User: The target is a LysR family transcriptional regulator from Mailhella.

Target sequence: MKIPVKVRYRLWLECENEYVFGNGVAALLLGVEELGSLKKAAESLDMPYRGAWGRIHKAEKALGIALLDRPSDRQKGVTLTEDGRRLLEFFQRVDGQCGDHLARCLEEENPEYFEIDGIGH

Starting nanobody, numbered sequentially along the chain: QVQLVESGGGSVQAGGSLRLSCAASGTTSSIRLMGWFRQAPGKEREGVAALYFGLGFIYYADSVKGRFTVSLDNAKNTVYLQMNSLKPEDTALYYCAANRRAGVFSKPDTDDFYWGQGTQVTVSA

Predicted structure:
Amino acid sequence: MKIPVKVRYRLWLECENEYVFGNGVAALLLGVEELGSLKKAAESLDMPYRGAWGRIHKAEKALGIALLDRPSDRQKGVTLTEDGRRLLEFFQRVDGQCGDHLARCLEEENPEYFEIDGIGH
Amino acid sequence: QVQLVESGGGSVQAGGSLRLSCAASGTTSSIRLMGWFRQAPGKEREGVAALYFGLGFIYYADSVKGRFTVSLDNAKNTVYLQMNSLKPEDTALYYCAANRRAGVFSKPDTDDFYWGQGTQVTVSA
Repeated sequence: MKIPVKVRYRLWLECENEYVFGNGVAALLLGVEELGSLKKAAESLDMPYRGAWGRIHKAEKALGIALLDRPSDRQKGVTLTEDGRRLLEFFQRVDGQCGDHLARCLEEENPEYFEIDGIGH
Repeated sequence: QVQLVESGGGSVQAGGSLRLSCAASGTTSSIRLMGWFRQAPGKEREGVAALYFGLGFIYYADSVKGRFTVSLDNAKNTVYLQMNSLKPEDTALYYCAANRRAGVFSKPDTDDFYWGQGTQVTVSA
């Protein structure tokens, strides 16, 4: 009898030993790209709007680059900077490759007491 | 490698409800994104709703927010689209789609997605 398990991992980026970018910031940037608004992105993630900005600003400060463009017209929504888009794409690509590789590693394993029920969720 | 099978389409009157299902099979363990597109006659295919695995983000097009709900049954590798308060404008061929990368669903590169065959939804006035 095998115990069903799900294998999970997390990918994050650090700068000078500080956490700067992971699933939380990635989800906010993705939400801005999909919805055209950080407020809508935060709402979709059930996150306070000011907390969403705090996460973005912390990442920007640690990285020394801007991730969002904020137009001077407050009625216009924010967008990703070119650096922000590149970083999001990089993170998504590497995270996907990690998941793919982990799946291949687990196919080569034949654990006696566990049944692998999924990964990367 | 990944096969997607949709079901649940049909015809309803305006104001009615339908629930679509998309069962994924094959090498599903690395799927990062599953969701629904639709294509109405004479229009381009558009993203409707998507669930990004691991990120906690769910996308809905503005035209369906509050009326459509996407959900996941992990045990069955099945994504559902609950469509309530249907309008004639929702009439379209609905496609299930899956991607091994968590790209941008509203601006998809169609070559990166696995696609189902589609299921017709028709909403009468």

Expert: All structures and effects on binding discussed here come from computed models of the complex, not from measurements.

User: What does G54→P + F57→D do in the binder's CDR2? G54 grazes target N23 and H121, while F57 lies against target L30, G31, E34, L35, S44 and L45.

Expert: Predicted affinity decreases sharply, and the variant cannot be placed reliably on the target. Aspartate would bring a charge into a largely hydrophobic patch beside an acidic residue, and proline may distort the loop. Either could be responsible.

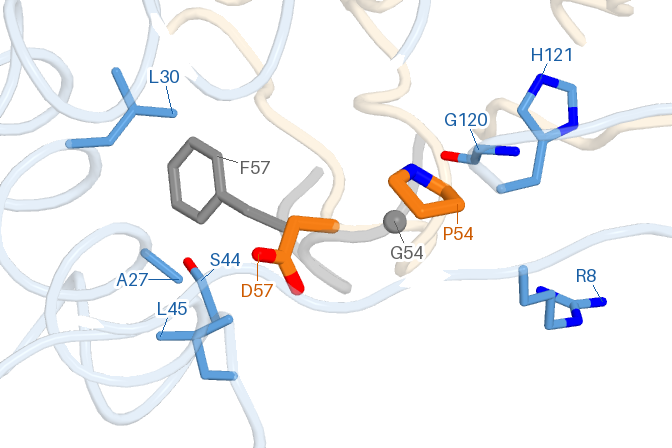
G54→P + F57→D laid onto the earlier pose near target L30, S44, L45 and H121, with old side chains gray, new ones orange and target residues blue. Only one of the repeated predictions is pictured each time, with dashes for its possible hydrogen bonds; the text follows the consensus of the predictions, so the two can differ.

User: What about S30→K + I31→L + R32→S + Y59→K? Binder S30 hydrogen-bonds to target D100, and I31 has no stable contact. R32 bonds to target Y9 and forms a salt bridge with D95, and Y59 rests on target E34 and L35.

Expert: This variant is predicted to bind far worse, with no dependable pose. Losing the arginine's salt bridge and the tyrosine's flat surface are plausible causes, but the four substitutions cannot be separated.

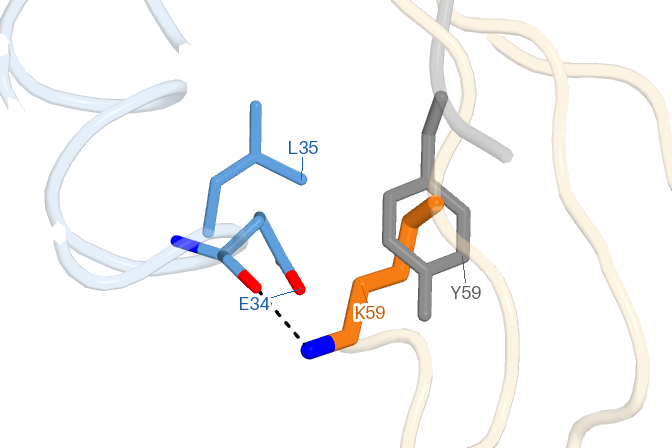
Y59→K beside target E34 and L35.

User: And F57→L + V104→L? Binder F57 covers the patch around target L30 and L45, and V104, in CDR3, touches target E33 and E34.

Expert: The pair is expected to enhance affinity and becomes the running best. L57 keeps target L30, G31 and L45, L104 sits against E34, and binder Y52 now leans on E34 too. Leucine at 57 touches fewer residues than the ring did, so fit may matter more than coverage, though either substitution could supply the gain.

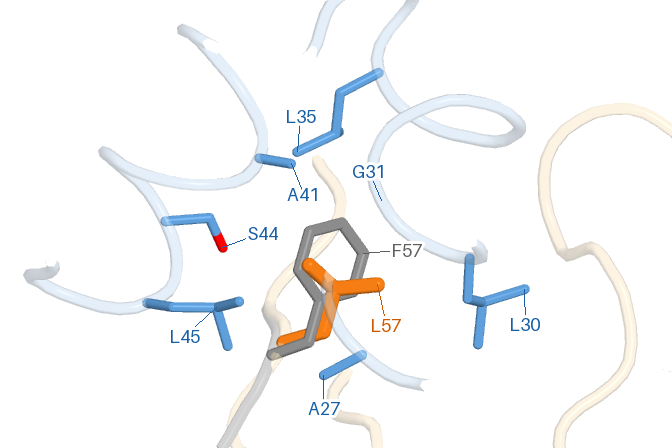
F57→L among target L30, G31, L35, S44 and L45.

User: How does F105→N fare? Binder F105 hydrogen-bonds to target E34 through its backbone.

Expert: It is predicted to bind much worse, and no convincing complex forms. Asparagine has the same backbone, so that bond does not explain the loss. A hydrophobic side chain here may help hold CDR3 in shape.

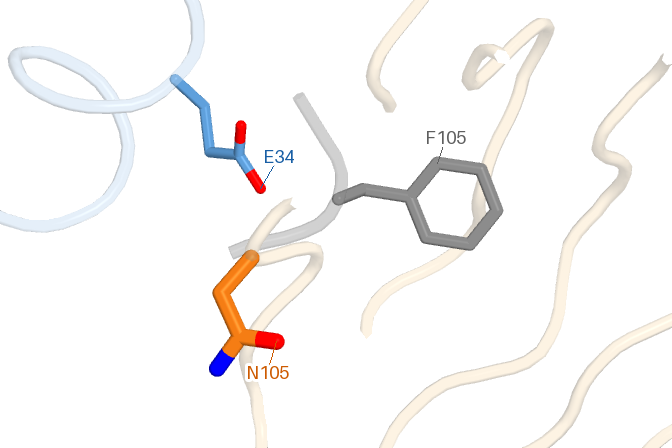
F105→N laid onto the earlier pose, beside target E34.

User: What happens with A102→N? Binder A102 makes a backbone hydrogen bond to target Q92.

Expert: Predicted affinity increases, making this the running best. N102 only brushes target L30 and Q92, so although this substitution alone is responsible, its contacts do not show why.

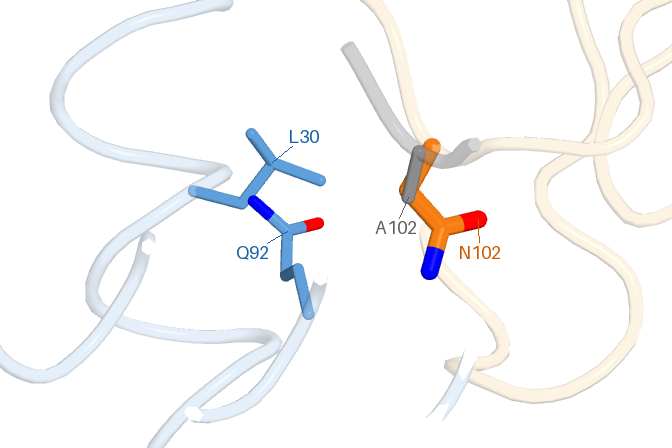
A102→N near target L30 and Q92.

User: Consider T27→R + R100→H + L104→N + F105→R. Binder T27 skims target E107, and R100 forms a salt bridge with target D100. L104 lies along target E33 and E34, and the F105 backbone bonds to E34.

Expert: A large reduction in affinity is expected, and the pose becomes uncertain. Histidine is a shorter, mostly neutral stand-in for arginine, and two hydrophobic CDR3 residues turn polar. The result is consistent with F105→N but isolates no cause.

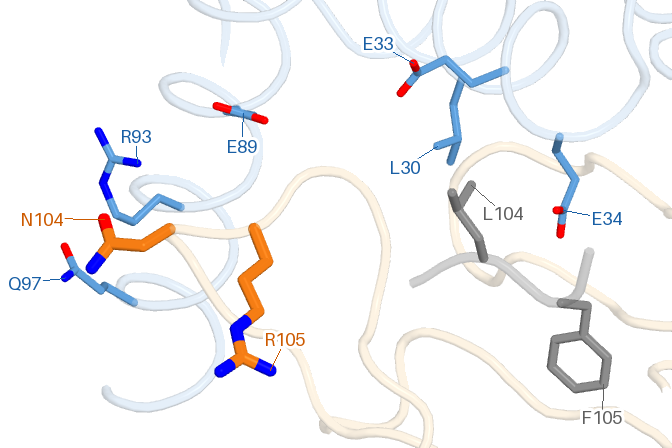
L104→N + F105→R laid onto the earlier pose, near target L30, E33 and E34.

User: What about S29→F + I31→L in CDR1? In the running best, the S29 backbone bonds to target H121 and I31 touches target I119.

Expert: The variant is predicted to bind worse. F29 settles against target D100, and L31 has no lasting contact. The loop seems to lose its hold on the target's C-terminal tail while the ring finds only an acidic partner, but neither substitution can be blamed individually.

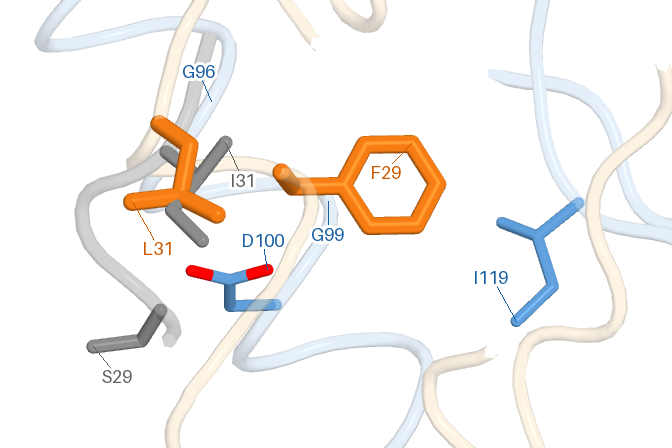
S29→F + I31→L near target D100 and I119, with the old binder laid onto the new pose.

User: And S30→G alone? By now binder S30 makes only glancing contact with target A103 and H121.

Expert: Predicted affinity is essentially unchanged, and the running best keeps its serine. G30 has no consistent contact, while binder F53 picks up target G120. The serine side chain probably contributes little.

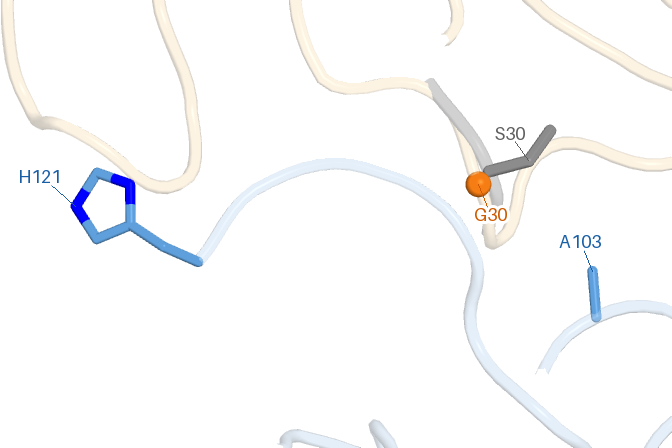
S30→G near target A103 and H121.

User: What does R101→K + K107→N do? Binder R101 lies over target G96 and forms a salt bridge with D100, while K107 just reaches target E33.

Expert: It is expected to reduce affinity. Neither new residue holds a contact, and binder I31, F53 and N77 all let go of target I119. Lysine keeps the charge but may lack the reach and broad bonding surface of arginine. Removing the charge at 107 could also matter.

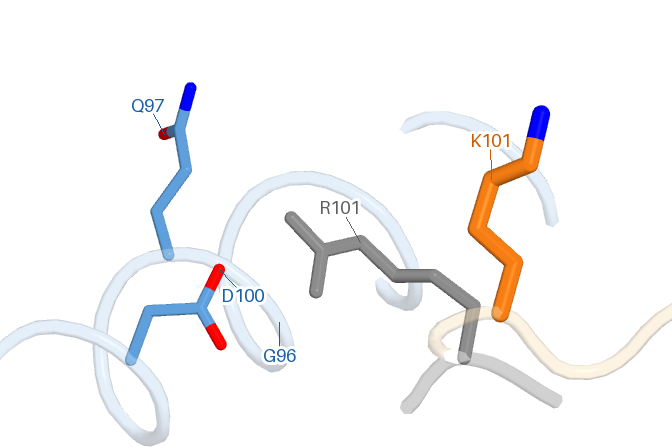
R101→K near target G96, Q97 and D100.

User: How about S29→T + Y59→R? The backbone of binder S29 bonds to target H121, and Y59 covers target E34 and L35.

Expert: Predicted affinity falls steeply, leaving no trustworthy pose. As with Y59→K, a positive charge near target E34 fails to help. That suggests the ring is what suits this spot, although both replacements come with other substitutions.

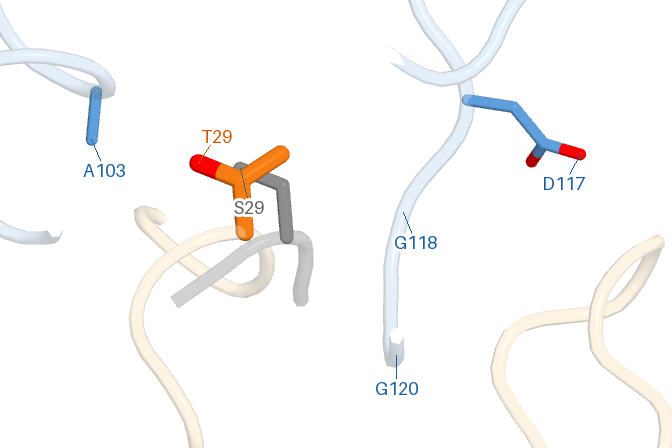
S29→T near target A103, G118 and G120.

User: What about R32→Y + L104→R? Binder R32 bonds to target Y9 and to both the backbone and charged side chain of D95. L104 rests on target E33 and E34.

Expert: This one is predicted to bind far worse. R104 forms salt bridges with target E33 and E34, bonds to Q92 and touches L30, but Y32 merely grazes Q92. The pose shifts, and binder I31, F53 and N77 lose target I119. The new salt bridges apparently cannot make up for the anchor lost at target D95, and they may themselves draw the binder out of place.

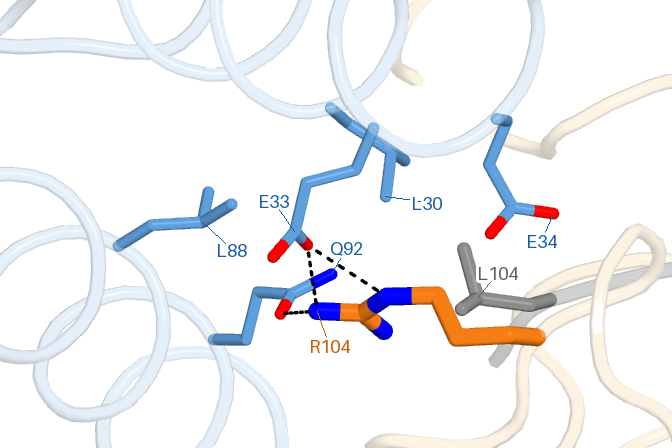
L104→R among target L30, E33, E34 and Q92.

User: What happens with S29→F + L33→V + G103→R + F105→I? Binder S29 and F105 make backbone bonds to target H121 and E34, respectively. L33 has no regular contact, and G103 lightly touches target E34.

Expert: The combination is expected to enhance affinity and takes over as the running best. F29 now nestles against target V7, L102 and A103, and I105 keeps the bond to E34. V33 and R103 make no persistent contact. Binder L55 gains target L30, R101 bonds to the target G96 backbone and N102 to target Q92, while I31 releases target I119.

The hydrophobic seat for F29 is a plausible benefit. Yet the same substitution lands on target D100 when paired with I31→L, so its value appears to depend on the other changes.

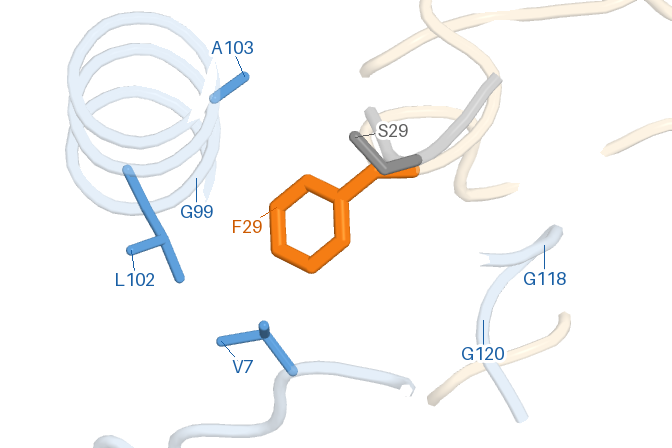
S29→F near target V7, L102 and A103.

User: And L57→W + R100→A? Binder L57 touches target L30, G31 and L45, and R100 pairs with target D100.

Expert: Predicted affinity decreases greatly. W57 adds target E34 and a hydrogen bond to S44, but A100 has no stable partner and binder Y52 loses target L30 and E34. New contacts from binder T28 to target G118 and I119, and from F29 to target L106, do not compensate. The bulky ring may displace Y52, and the missing salt bridge probably costs something too.

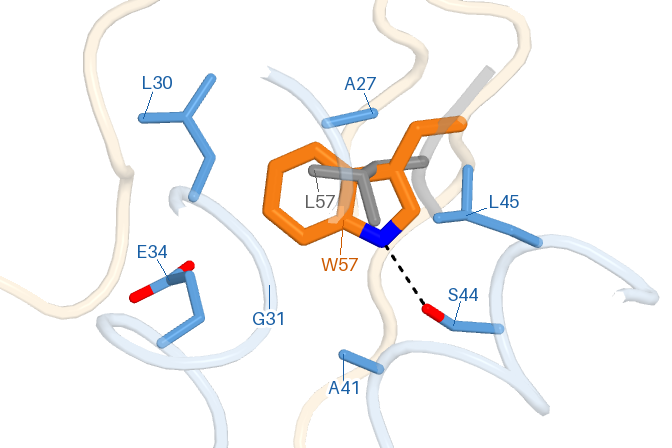
L57→W among target L30, G31, E34, S44 and L45.

User: What about F29→I + R32→F + G54→I + L55→V? Binder F29 sits on target V7, L102 and A103, and R32 holds target Y9 and D95. G54 brushes target N23 and H121, and L55 spans target N23, A27 and L30.

Expert: Much weaker binding is predicted. I29 retains only target A103 and V55 only A27, while F32 touches G96 and I54 touches H121. Binder N102 gains target L30 but loses its bond to Q92, and R101 loses its bond to target G96. The smaller side chains at 29 and 55 likely fall short, and phenylalanine cannot replace the charge at 32.

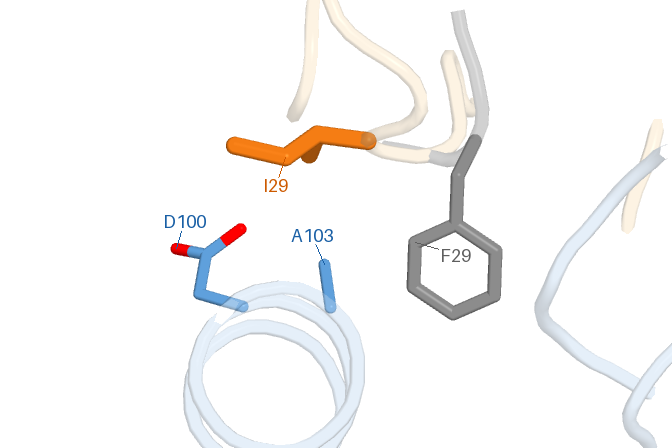
F29→I near target D100 and A103, with the old binder laid onto the new pose.

User: How does Y52→R + L104→I fare? Binder Y52 lies on target L30 and E34 and hydrogen-bonds to E34. L104 touches target L30, E33 and E34.

Expert: It is expected to reduce affinity substantially. R52 keeps target L30 and forms a salt bridge with E34, while I104 no longer reaches E33. Binder F29 loses target V7 and L102, and L55 loses target L30. Shape may count for more than charge around E34, with small changes there unsettling distant contacts.

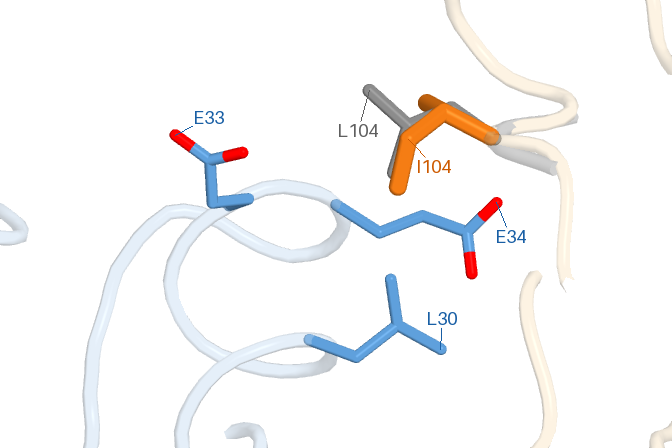
L104→I beside target L30, E33 and E34.

User: And F29→Y + R32→Q + L57→R + I58→M? Binder F29 occupies the target V7, L102 and A103 patch, and R32 holds target Y9 and D95. L57 meets target L30, G31 and L45, and the I58 backbone bonds to target S44.

Expert: The variant is predicted to bind far worse. Y29 shifts to target A103 and L106, and Q32 bonds to D95 without a salt bridge and touches H121. R57 pairs with target E34 and keeps L45, and M58 preserves the S44 bond. Despite a few new backbone bonds, binder Y52 loses target E34 and L55 loses target L30. R57 may compete with Y52 for E34, compounding the loss of R32.

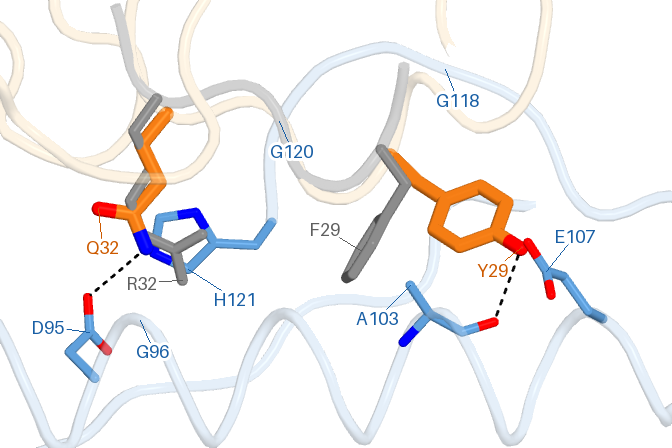
F29→Y + R32→Q near target D95, A103 and H121.

User: Which design is best overall, and what does this target want from a binder?

Expert: The best carries S29→F + L33→V + F57→L + A102→N + G103→R + V104→L + F105→I. It is predicted to bind far better than the starting nanobody, with a confidently modelled interface.

Its sequence is: QVQLVESGGGSVQAGGSLRLSCAASGTTFSIRVMGWFRQAPGKEREGVAALYFGLGLIYYADSVKGRFTVSLDNAKNTVYLQMNSLKPEDTALYYCAANRRNRLISKPDTDDFYWGQGTQVTVSA

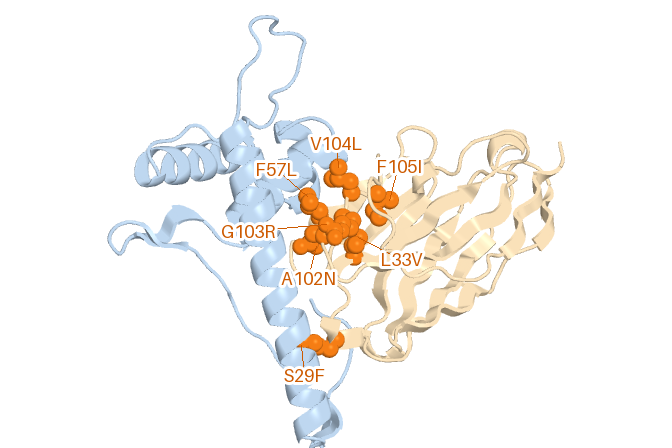
The whole final complex, with the target pale blue, the binder pale orange and side chains that differ from the start as orange spheres.

The predictions favor arginines facing the target's acidic helix: binder R32 for D95, and R100 and R101 for D100. Around target L30, E34, L35 and L45, they favor uncharged, well-fitted side chains, with tyrosines at binder 52 and 59 and leucines at 55, 57 and 104. Target E34 takes hydrogen bonds from binder Y52, S106 and the backbone of 105, where a hydrophobic residue, phenylalanine or isoleucine, is preferred.

Asparagine is favored at binder 102, near target Q92, and phenylalanine at 29 when it can reach target V7, L102 and A103. Binder F53, N74 and N77 hold the target's tail, while position 30 tolerates glycine.

The predictions argue against removing the three anchoring arginines, making 105 polar, or putting a charge or tryptophan at 57. They also disfavor positive residues at 52, 59 or 104, however inviting target E34 looks. Most of these preferences are inferred from combined substitutions, and only those at 30, 102 and 105 have support from single ones.